Nanobody design against a YwqK family antitoxin

The surface covered by the binder is a patch of β-strands, bordered by loops and a bit of helix, on a YwqK family toxin-antitoxin system antitoxin from Planctomycetota. It mixes aromatic and aliphatic side chains with small polar ones. All structures and binding outcomes here come from computation, not measurement.

Target sequence: MDAKWLDRDRIDTEIRTVDFSTLIYDHDFGIYCCHGEPFTGVSCGRHADGKLQSIVHHAEGQITGVSVAWYPNGQIKHYSEMHSDTLHGLHMEWANDGTKSTEQRYRRGELLTA

Starting nanobody (VHH): QVQLQESGGGLVQAGGSLRLSCAVSGSILDLYDVGWYRQAPGKQREFVASITSAGITTYRDSVKGRFTISRDNAKNTVYLQMNSLKPEDTAVYYCNARPVPGVLPRDMGGYWGQGTQVTVSS

Structure prediction before any mutation:
Amino acid sequence: MDAKWLDRDRIDTEIRTVDFSTLIYDHDFGIYCCHGEPFTGVSCGRHADGKLQSIVHHAEGQITGVSVAWYPNGQIKHYSEMHSDTLHGLHMEWANDGTKSTEQRYRRGELLTA
Amino acid sequence: QVQLQESGGGLVQAGGSLRLSCAVSGSILDLYDVGWYRQAPGKQREFVASITSAGITTYRDSVKGRFTISRDNAKNTVYLQMNSLKPEDTAVYYCNARPVPGVLPRDMGGYWGQGTQVTVSS
């Protein structure tokens, strides 16, 4: 995992996003759209204080790339690598005190075991 | 573990009404967009209605004006009120909950219930 994802304020400064609530889910095709087109880009959610709650990467309306969330205190909550709406790569979870609780790898949605 | 349980299906005459419920356990409903889907024998599953965590509703054209989706966050339940039922509404109805940003994205396709049968007789 790239260490930049631990720094929520840096991510908010460096990555241009659209608010996730502005995306429209097309239930027939199972994709997120912006202005009637499949969305490619980064969406975000925000806590009540305006700080990033999450970011989600999209490609052609599907969740593909990095998905990250942070607790209200700024501690990273989860990190997931996604391809076509499915876990593909690293998945990590933390408690709000910074204790890592989960580190797993997925391939096409299936948990890889040692 | 998030689990969905549908209820409220049954047999009803054309023109009648049913109210389906989708109860969510293992998490709070506020974190999810919820949709109702249906599948008749030999057909593909189709979208019926959805409600976002913010309360924004969307309906399949063929049910607009007859069906109403609602959410009760205090009861952790989403409802589908189905009025003026027609034989073509006969199907197994499923609810699906997709997490909003900030929820653990273990399954971005979301969670599905086991379904409830709705049968509309002429």

Numbering runs sequentially along each chain, without an antibody scheme. Every mutation is in the nanobody, and each round is compared with the working design, the best so far. Initially this is the starting sequence, which has no reliably predicted binding position.

Round 1. Arg98 to Trp and Gly102 to Tyr, both in CDR3, rank worse. The loop gains two aromatic rings and loses a positive charge, but neither version docks convincingly, so contacts offer no explanation.

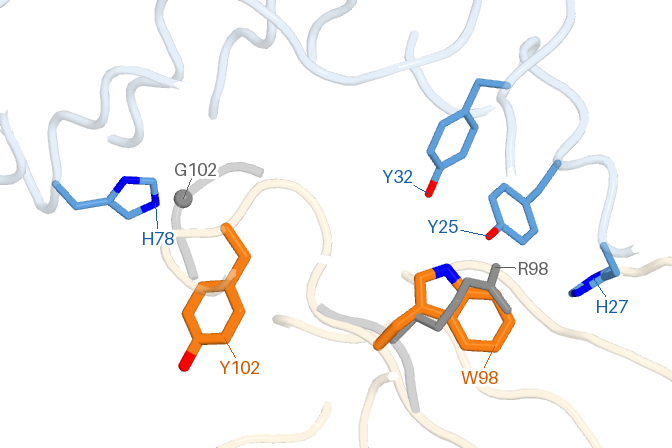
Arg98 to Trp and Gly102 to Tyr near target Tyr25, His27, Tyr32 and His78, with the old binder overlaid on the new pose (old side chains gray, new orange, target blue). In every panel, a dashed line is a polar contact in that particular model; some don't hold up in repeat predictions, and the text doesn't count them.

Round 2. With Gly102 to Phe and Leu104 to Arg in CDR3, the variant underperforms in silico. Its placement remains uncertain. A ring in place of flexible glycine has again failed to help, though both times alongside another mutation.

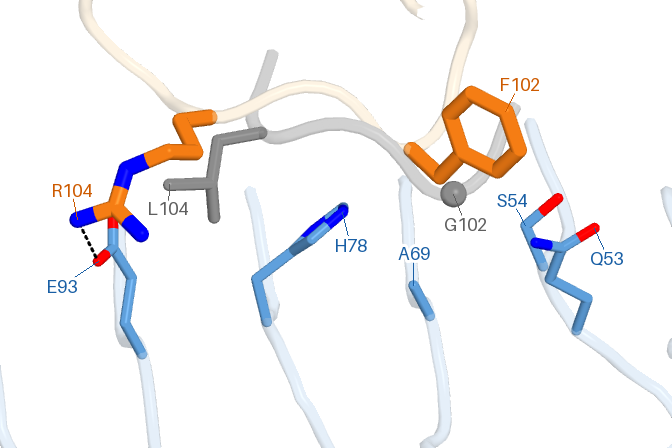
Gly102 to Phe and Leu104 to Arg, with target Gln53, Ser54, His78 and Glu93.

Round 3. Ser50 to Lys in CDR2 and Arg106 to His in CDR3 are predicted to impair binding. In effect, a positive charge moves between loops, and no dependable complex emerges. The starting sequence stays the working design.

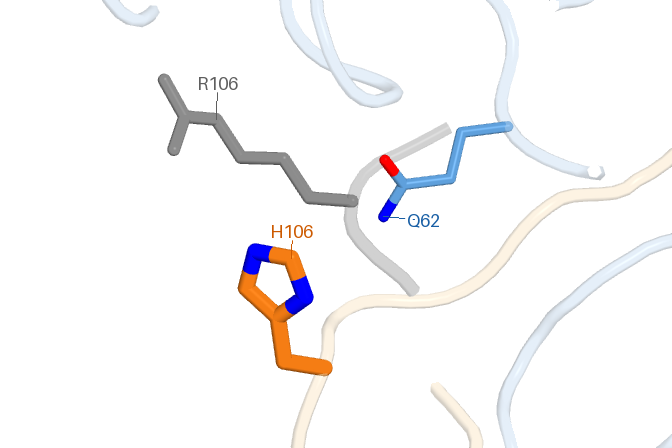
Arg106 to His near target Gln62, with the old binder overlaid on the new pose.

Round 4. Ile28 to Asp in CDR1, with Gly102 to Gln and Arg106 to Ser in CDR3, ranks better. A credible pose now appears. Gln102 grazes the target's Gln53 and Ser54, Ser106 brushes its Leu87, and Asp28 makes no lasting contact. Smaller or more polar side chains may help CDR3 settle, but the credit cannot be divided. All three enter the working design.

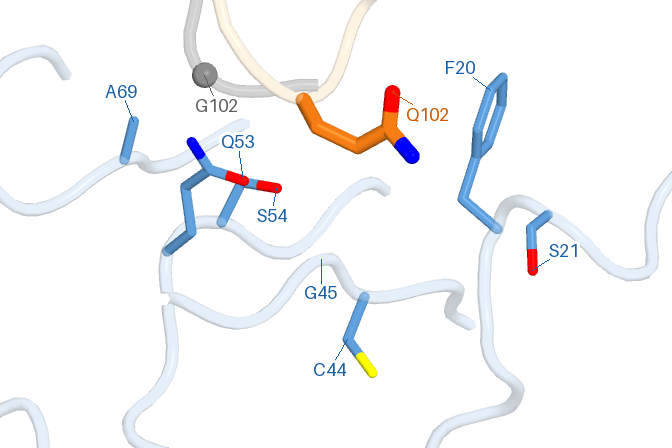
Gly102 to Gln, with target Phe20, Cys44, Gly45, Gln53 and Ser54.

Round 5. Pro105 to Gln and Met108 to Ile in CDR3 rank far worse. Pro105 had rested against the target's His78, and Met108 against its Ile63 and Met82; the variant has no trustworthy pose. Losing proline's backbone constraint may contribute, as may isoleucine's branching.

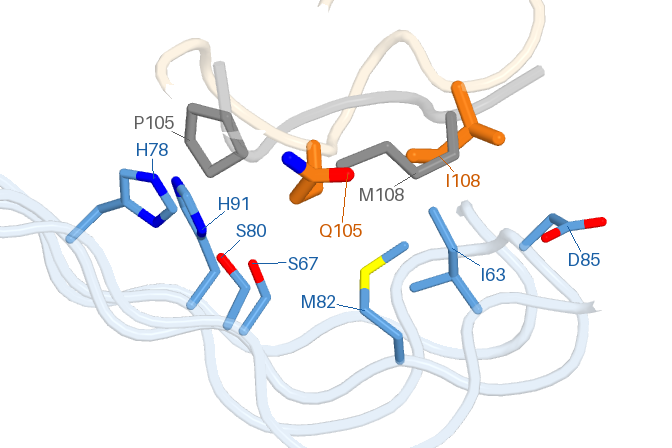
Pro105 to Gln and Met108 to Ile, with target Ile63, His78, Ser80 and Met82.

Round 6. Predicted binding is impaired by Gln102 to Phe and Val103 to Thr in CDR3. The original residues lightly touched the target, Gln102 at Gln53 and Ser54 and Val103 at His78, and now the docking is unclear. Phenylalanine cannot offer glutamine's side-chain hydrogen bonds, which may matter beside polar neighbors.

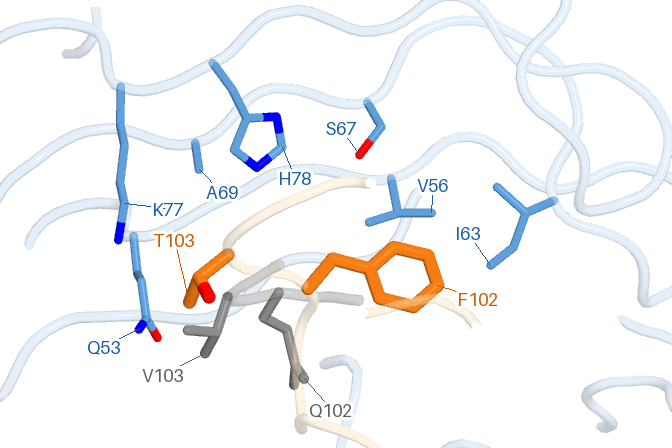
Gln102 to Phe and Val103 to Thr, with target Gln53, Val56 and His78.

Round 7. The CDR3 pair Asp107 to Glu and Gly109 to Tyr underperforms in silico. Asp107 had no persistent partner, and the binder's Gly109 only skimmed the target's Asp85. Such sparse contacts do not explain why the pose becomes unreliable, although both replacements need more room.

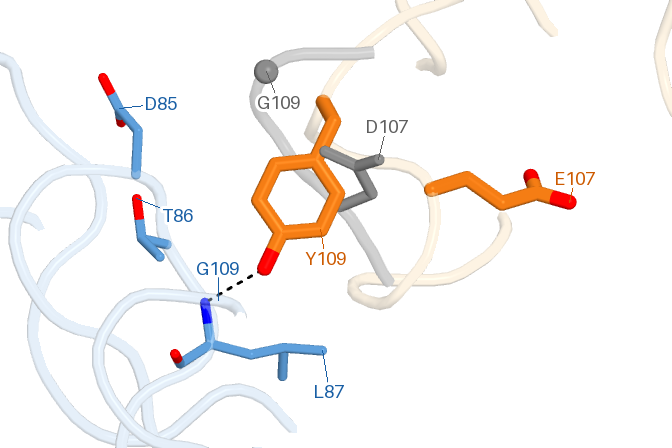
Asp107 to Glu and Gly109 to Tyr, with target Asp85, Thr86 and Leu87.

Round 8. Pro105 to Phe together with Met108 to Phe ranks worse. Rings might seem suited to the target's His78, Ile63 and Met82, where the old side chains packed, but no convincing complex forms. Shape may count for more here than added hydrophobic area.

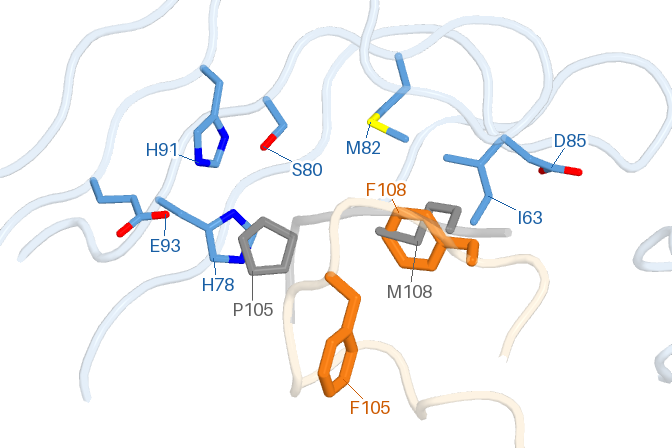
Pro105 to Phe and Met108 to Phe, with target Ile63, His78 and Met82.

Round 9. Three CDR3 mutations, Pro101 to Met, Gln102 to Asn and Met108 to Trp, are predicted to impair binding. Pro101 had packed against the target's Phe20. The variant removes that rigid ring, shortens the amide at 102 and enlarges 108, and any of these could explain its uncertain placement.

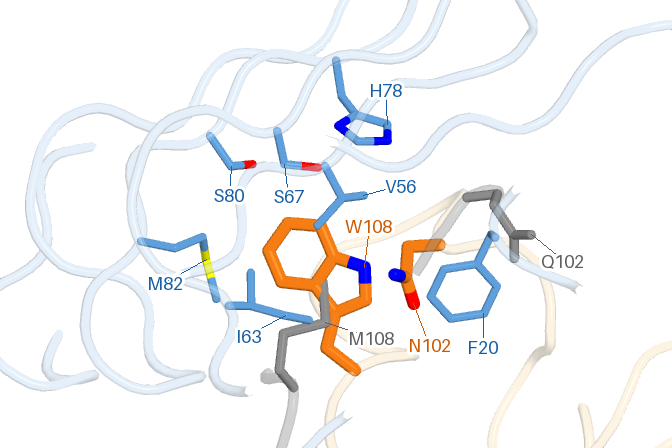
Gln102 to Asn and Met108 to Trp, with target Phe20, Val56, Ile63 and Met82.

Round 10. Arg98 to Gly and Val103 to Glu underperform by a wide margin in silico. Arg98 had both lain against the target's Tyr25 and hydrogen-bonded to it, which glycine has no side chain to do. Glu103 meanwhile puts a charge where valine grazed the target's His78. The pose is no longer dependable.

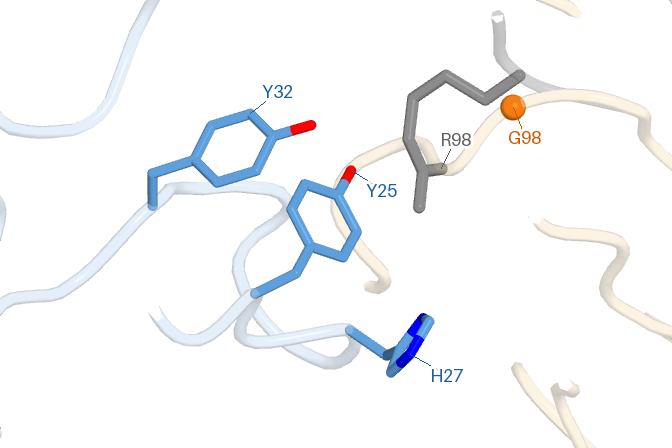
Arg98 to Gly, overlaid on the earlier design's pose, with target Tyr25, His27 and Tyr32.

Round 11. A much worse ranking follows Arg98 to Leu and Pro105 to Glu. Leucine keeps a hydrocarbon surface but cannot form arginine's hydrogen bond to the target's Tyr25, and the proline against its His78 is gone too. Either loss could leave the binder without a settled position.

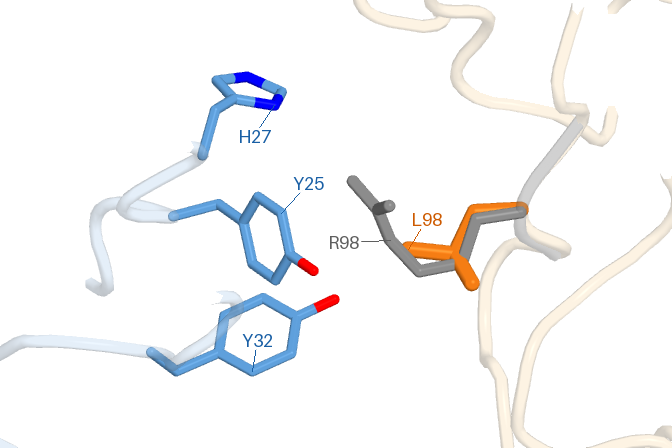
Arg98 to Leu, overlaid on the earlier design's pose, with target Tyr25, His27 and Tyr32.

Round 12. Val103 to Leu and Asp107 to Ser outperform the working design in silico. Leu103 lightly reaches the target's Gln53 as well as His78. Unlike the unengaged aspartate, Ser107 nestles against the target's Leu87, Tyr106 and Gly109, perhaps because a small neutral residue is easier to bury.

Elsewhere, Pro101 gains packing on the target's Tyr32, and Gln102 gains hydrogen bonds to its Ser43 and the backbone of Gly45, while Met108 stops packing on its Met82. The loop seems to reseat itself. Both mutations are kept.

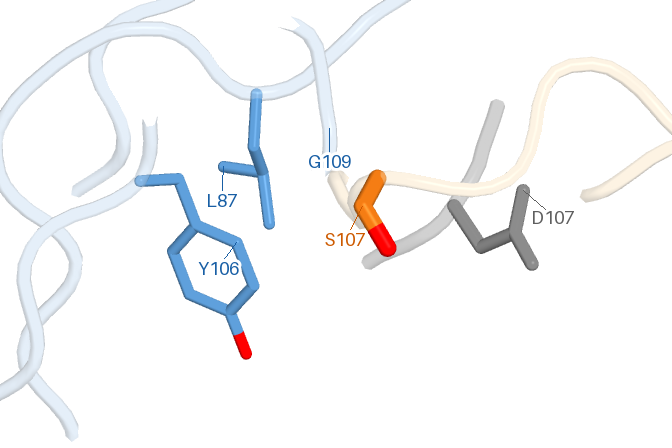
Asp107 to Ser, with target Leu87, Tyr106 and Gly109.

Round 13. Pro101 to Ala and Ser106 to Asp are predicted to impair binding severely. Pro101 had sat among the target's Phe20, Tyr32, Val56 and Ile63, a hydrophobic cluster that alanine would fill less well. Ser106 had brushed the target's Met82, Asp85 and Leu87, so an aspartate might meet charge repulsion. No reliable pose remains.

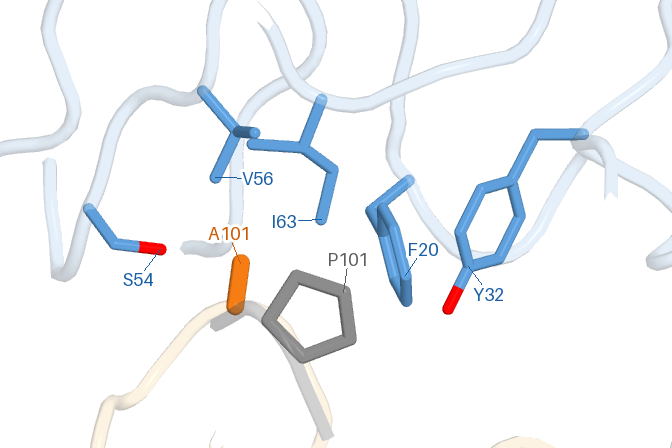
Pro101 to Ala, with target Phe20, Tyr32, Val56 and Ile63.

Round 14. The variant with Arg98 to Met and Leu103 to Phe ranks far worse, and its docking is uncertain. In the working design Arg98 hydrogen-bonds to the target's Tyr25 and Tyr32; methionine offers length without those donors. Phe103 also adds bulk where leucine just reached the target's Gln53 and His78.

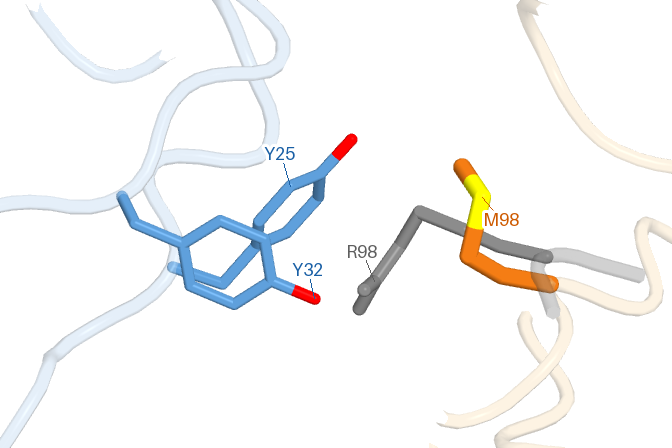
Arg98 to Met, with target Tyr25 and Tyr32.

Round 15. Arg98 to Leu with Pro101 to Arg underperforms heavily in silico. The hydrogen-bond donor for the two target tyrosines disappears, and a long charged chain replaces the proline in the hydrophobic cluster. No credible pose results, suggesting that arginine cannot simply be relocated along the loop.

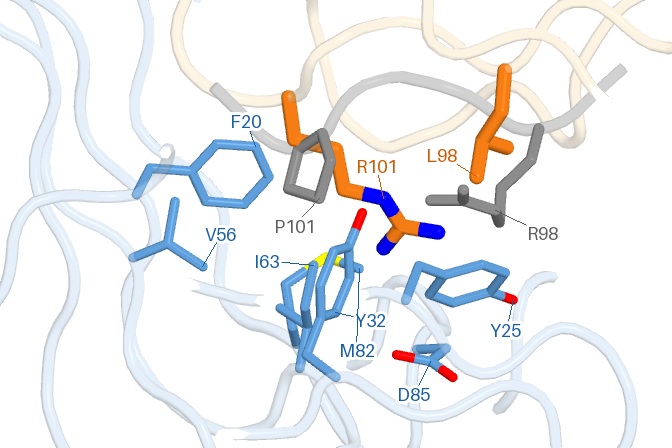
Arg98 to Leu and Pro101 to Arg, with target Phe20, Tyr25, Tyr32, Val56 and Ile63.

Round 16. Met108 to Gln and Gly109 to Ala rank far better. By now both old residues only skimmed the target's Asp85; the new ones lightly touch Thr86 too, and Gln102 gains packing on the target's Ser54. These modest changes do not fully explain so large a gain. Glutamine may suit this polar edge better than methionine, and alanine may steady the backbone. Both join the working design.

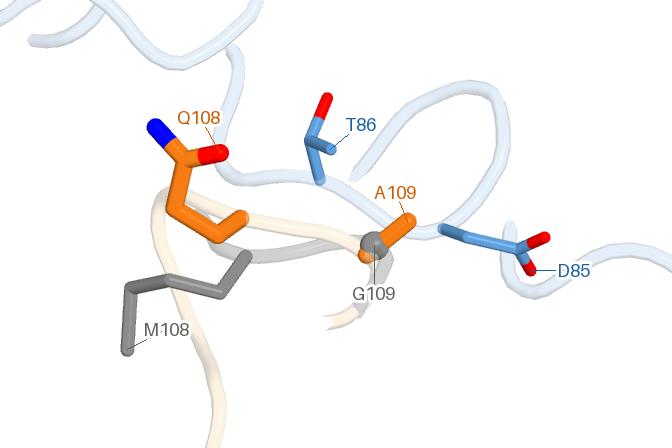
Met108 to Gln and Gly109 to Ala, with target Asp85 and Thr86.

Round 17. Predicted binding is greatly impaired by Pro101 to Ala and Ser107 to Tyr, and the placement becomes doubtful. Alanine again takes packing surface from the hydrophobic cluster, while tyrosine may be too large for serine's spot against the target's Tyr106 and Gly109.

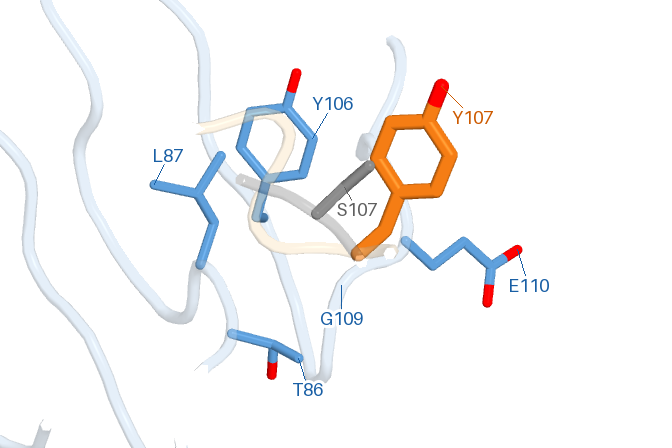
Ser107 to Tyr, overlaid on the earlier design's pose, with target Leu87, Tyr106 and Gly109.

Round 18. Val100 to Phe and Leu103 to Arg in CDR3 rank far worse. The binder still docks, and Phe100 packs on the target's Phe20, which valine only grazed. However, Arg103 brushes the target's His78 but no longer Gln53, Pro101 loses its packing on the target's Val56, and Gln102 loses its backbone hydrogen bond to Gln53. The larger side chains may displace the center of the loop.

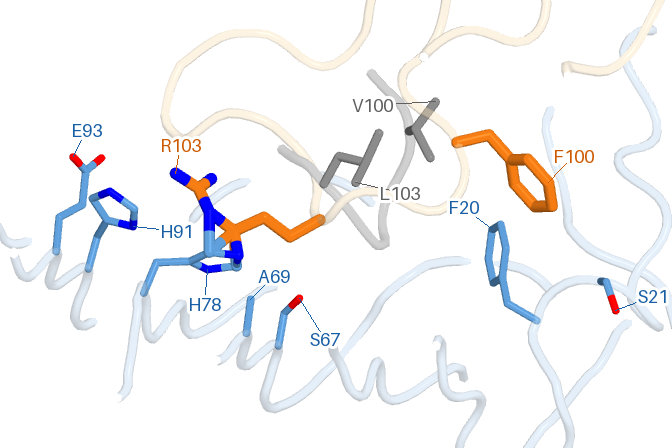
Val100 to Phe and Leu103 to Arg, with target Phe20, His78 and Glu93.

The best design overall is that of round 16, which ranks far better than the start and has a confidently predicted interface. It carries Ile28 to Asp, Gly102 to Gln, Val103 to Leu, Arg106 to Ser, Asp107 to Ser, Met108 to Gln and Gly109 to Ala.

Final nanobody: QVQLQESGGGLVQAGGSLRLSCAVSGSDLDLYDVGWYRQAPGKQREFVASITSAGITTYRDSVKGRFTISRDNAKNTVYLQMNSLKPEDTAVYYCNARPVPQLLPSSQAGYWGQGTQVTVSS

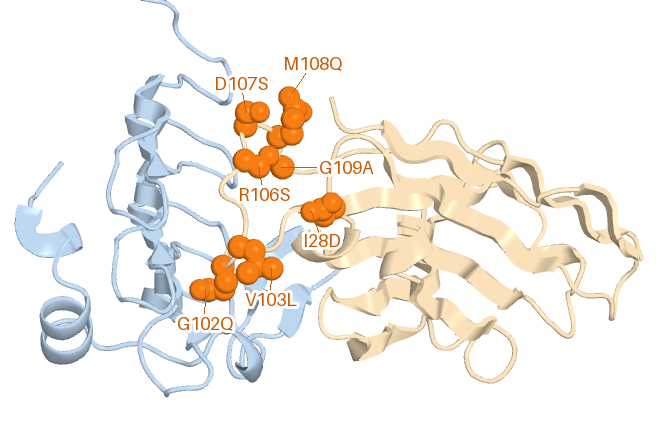
The final complex, with the target pale blue, the binder pale orange and side chains that differ from the start as orange spheres.

No mutation was tested alone, so preferences at single positions are inferences. The predictions favor a CDR3 that combines compact packing with well-placed hydrogen bonds. Arg98 supplies donors to the target's Tyr25 and Tyr32. Pro101 fits among its Phe20, Tyr32, Val56 and Ile63, and Pro105 rests on its His78 and Ser80. Position 102 suits a long, neutral amide: glutamine packs on the target's Phe20, Cys44, Ser54 and Val56, hydrogen-bonds to Ser43, Ser54 and the Gly45 backbone, and bonds to Gln53 through its own backbone.

Small neutral residues are favored at 106 and 107, where Ser106 forms a backbone-to-backbone hydrogen bond with the target's Leu87 and Ser107 packs on its Tyr106 and Gly109. Leucine at 103 and the Gln108 and Ala109 pair suit the margins. Outside CDR3, framework Phe47 packs on the target's His27, and CDR2 Ser50 hydrogen-bonds to it.

The predictions argue against replacing Arg98 or either interface proline, placing acids at 106 or 107, and charging position 103. They also disfavor extra aromatic bulk in CDR3: every variant that added it ranked worse, even when the new ring found a partner.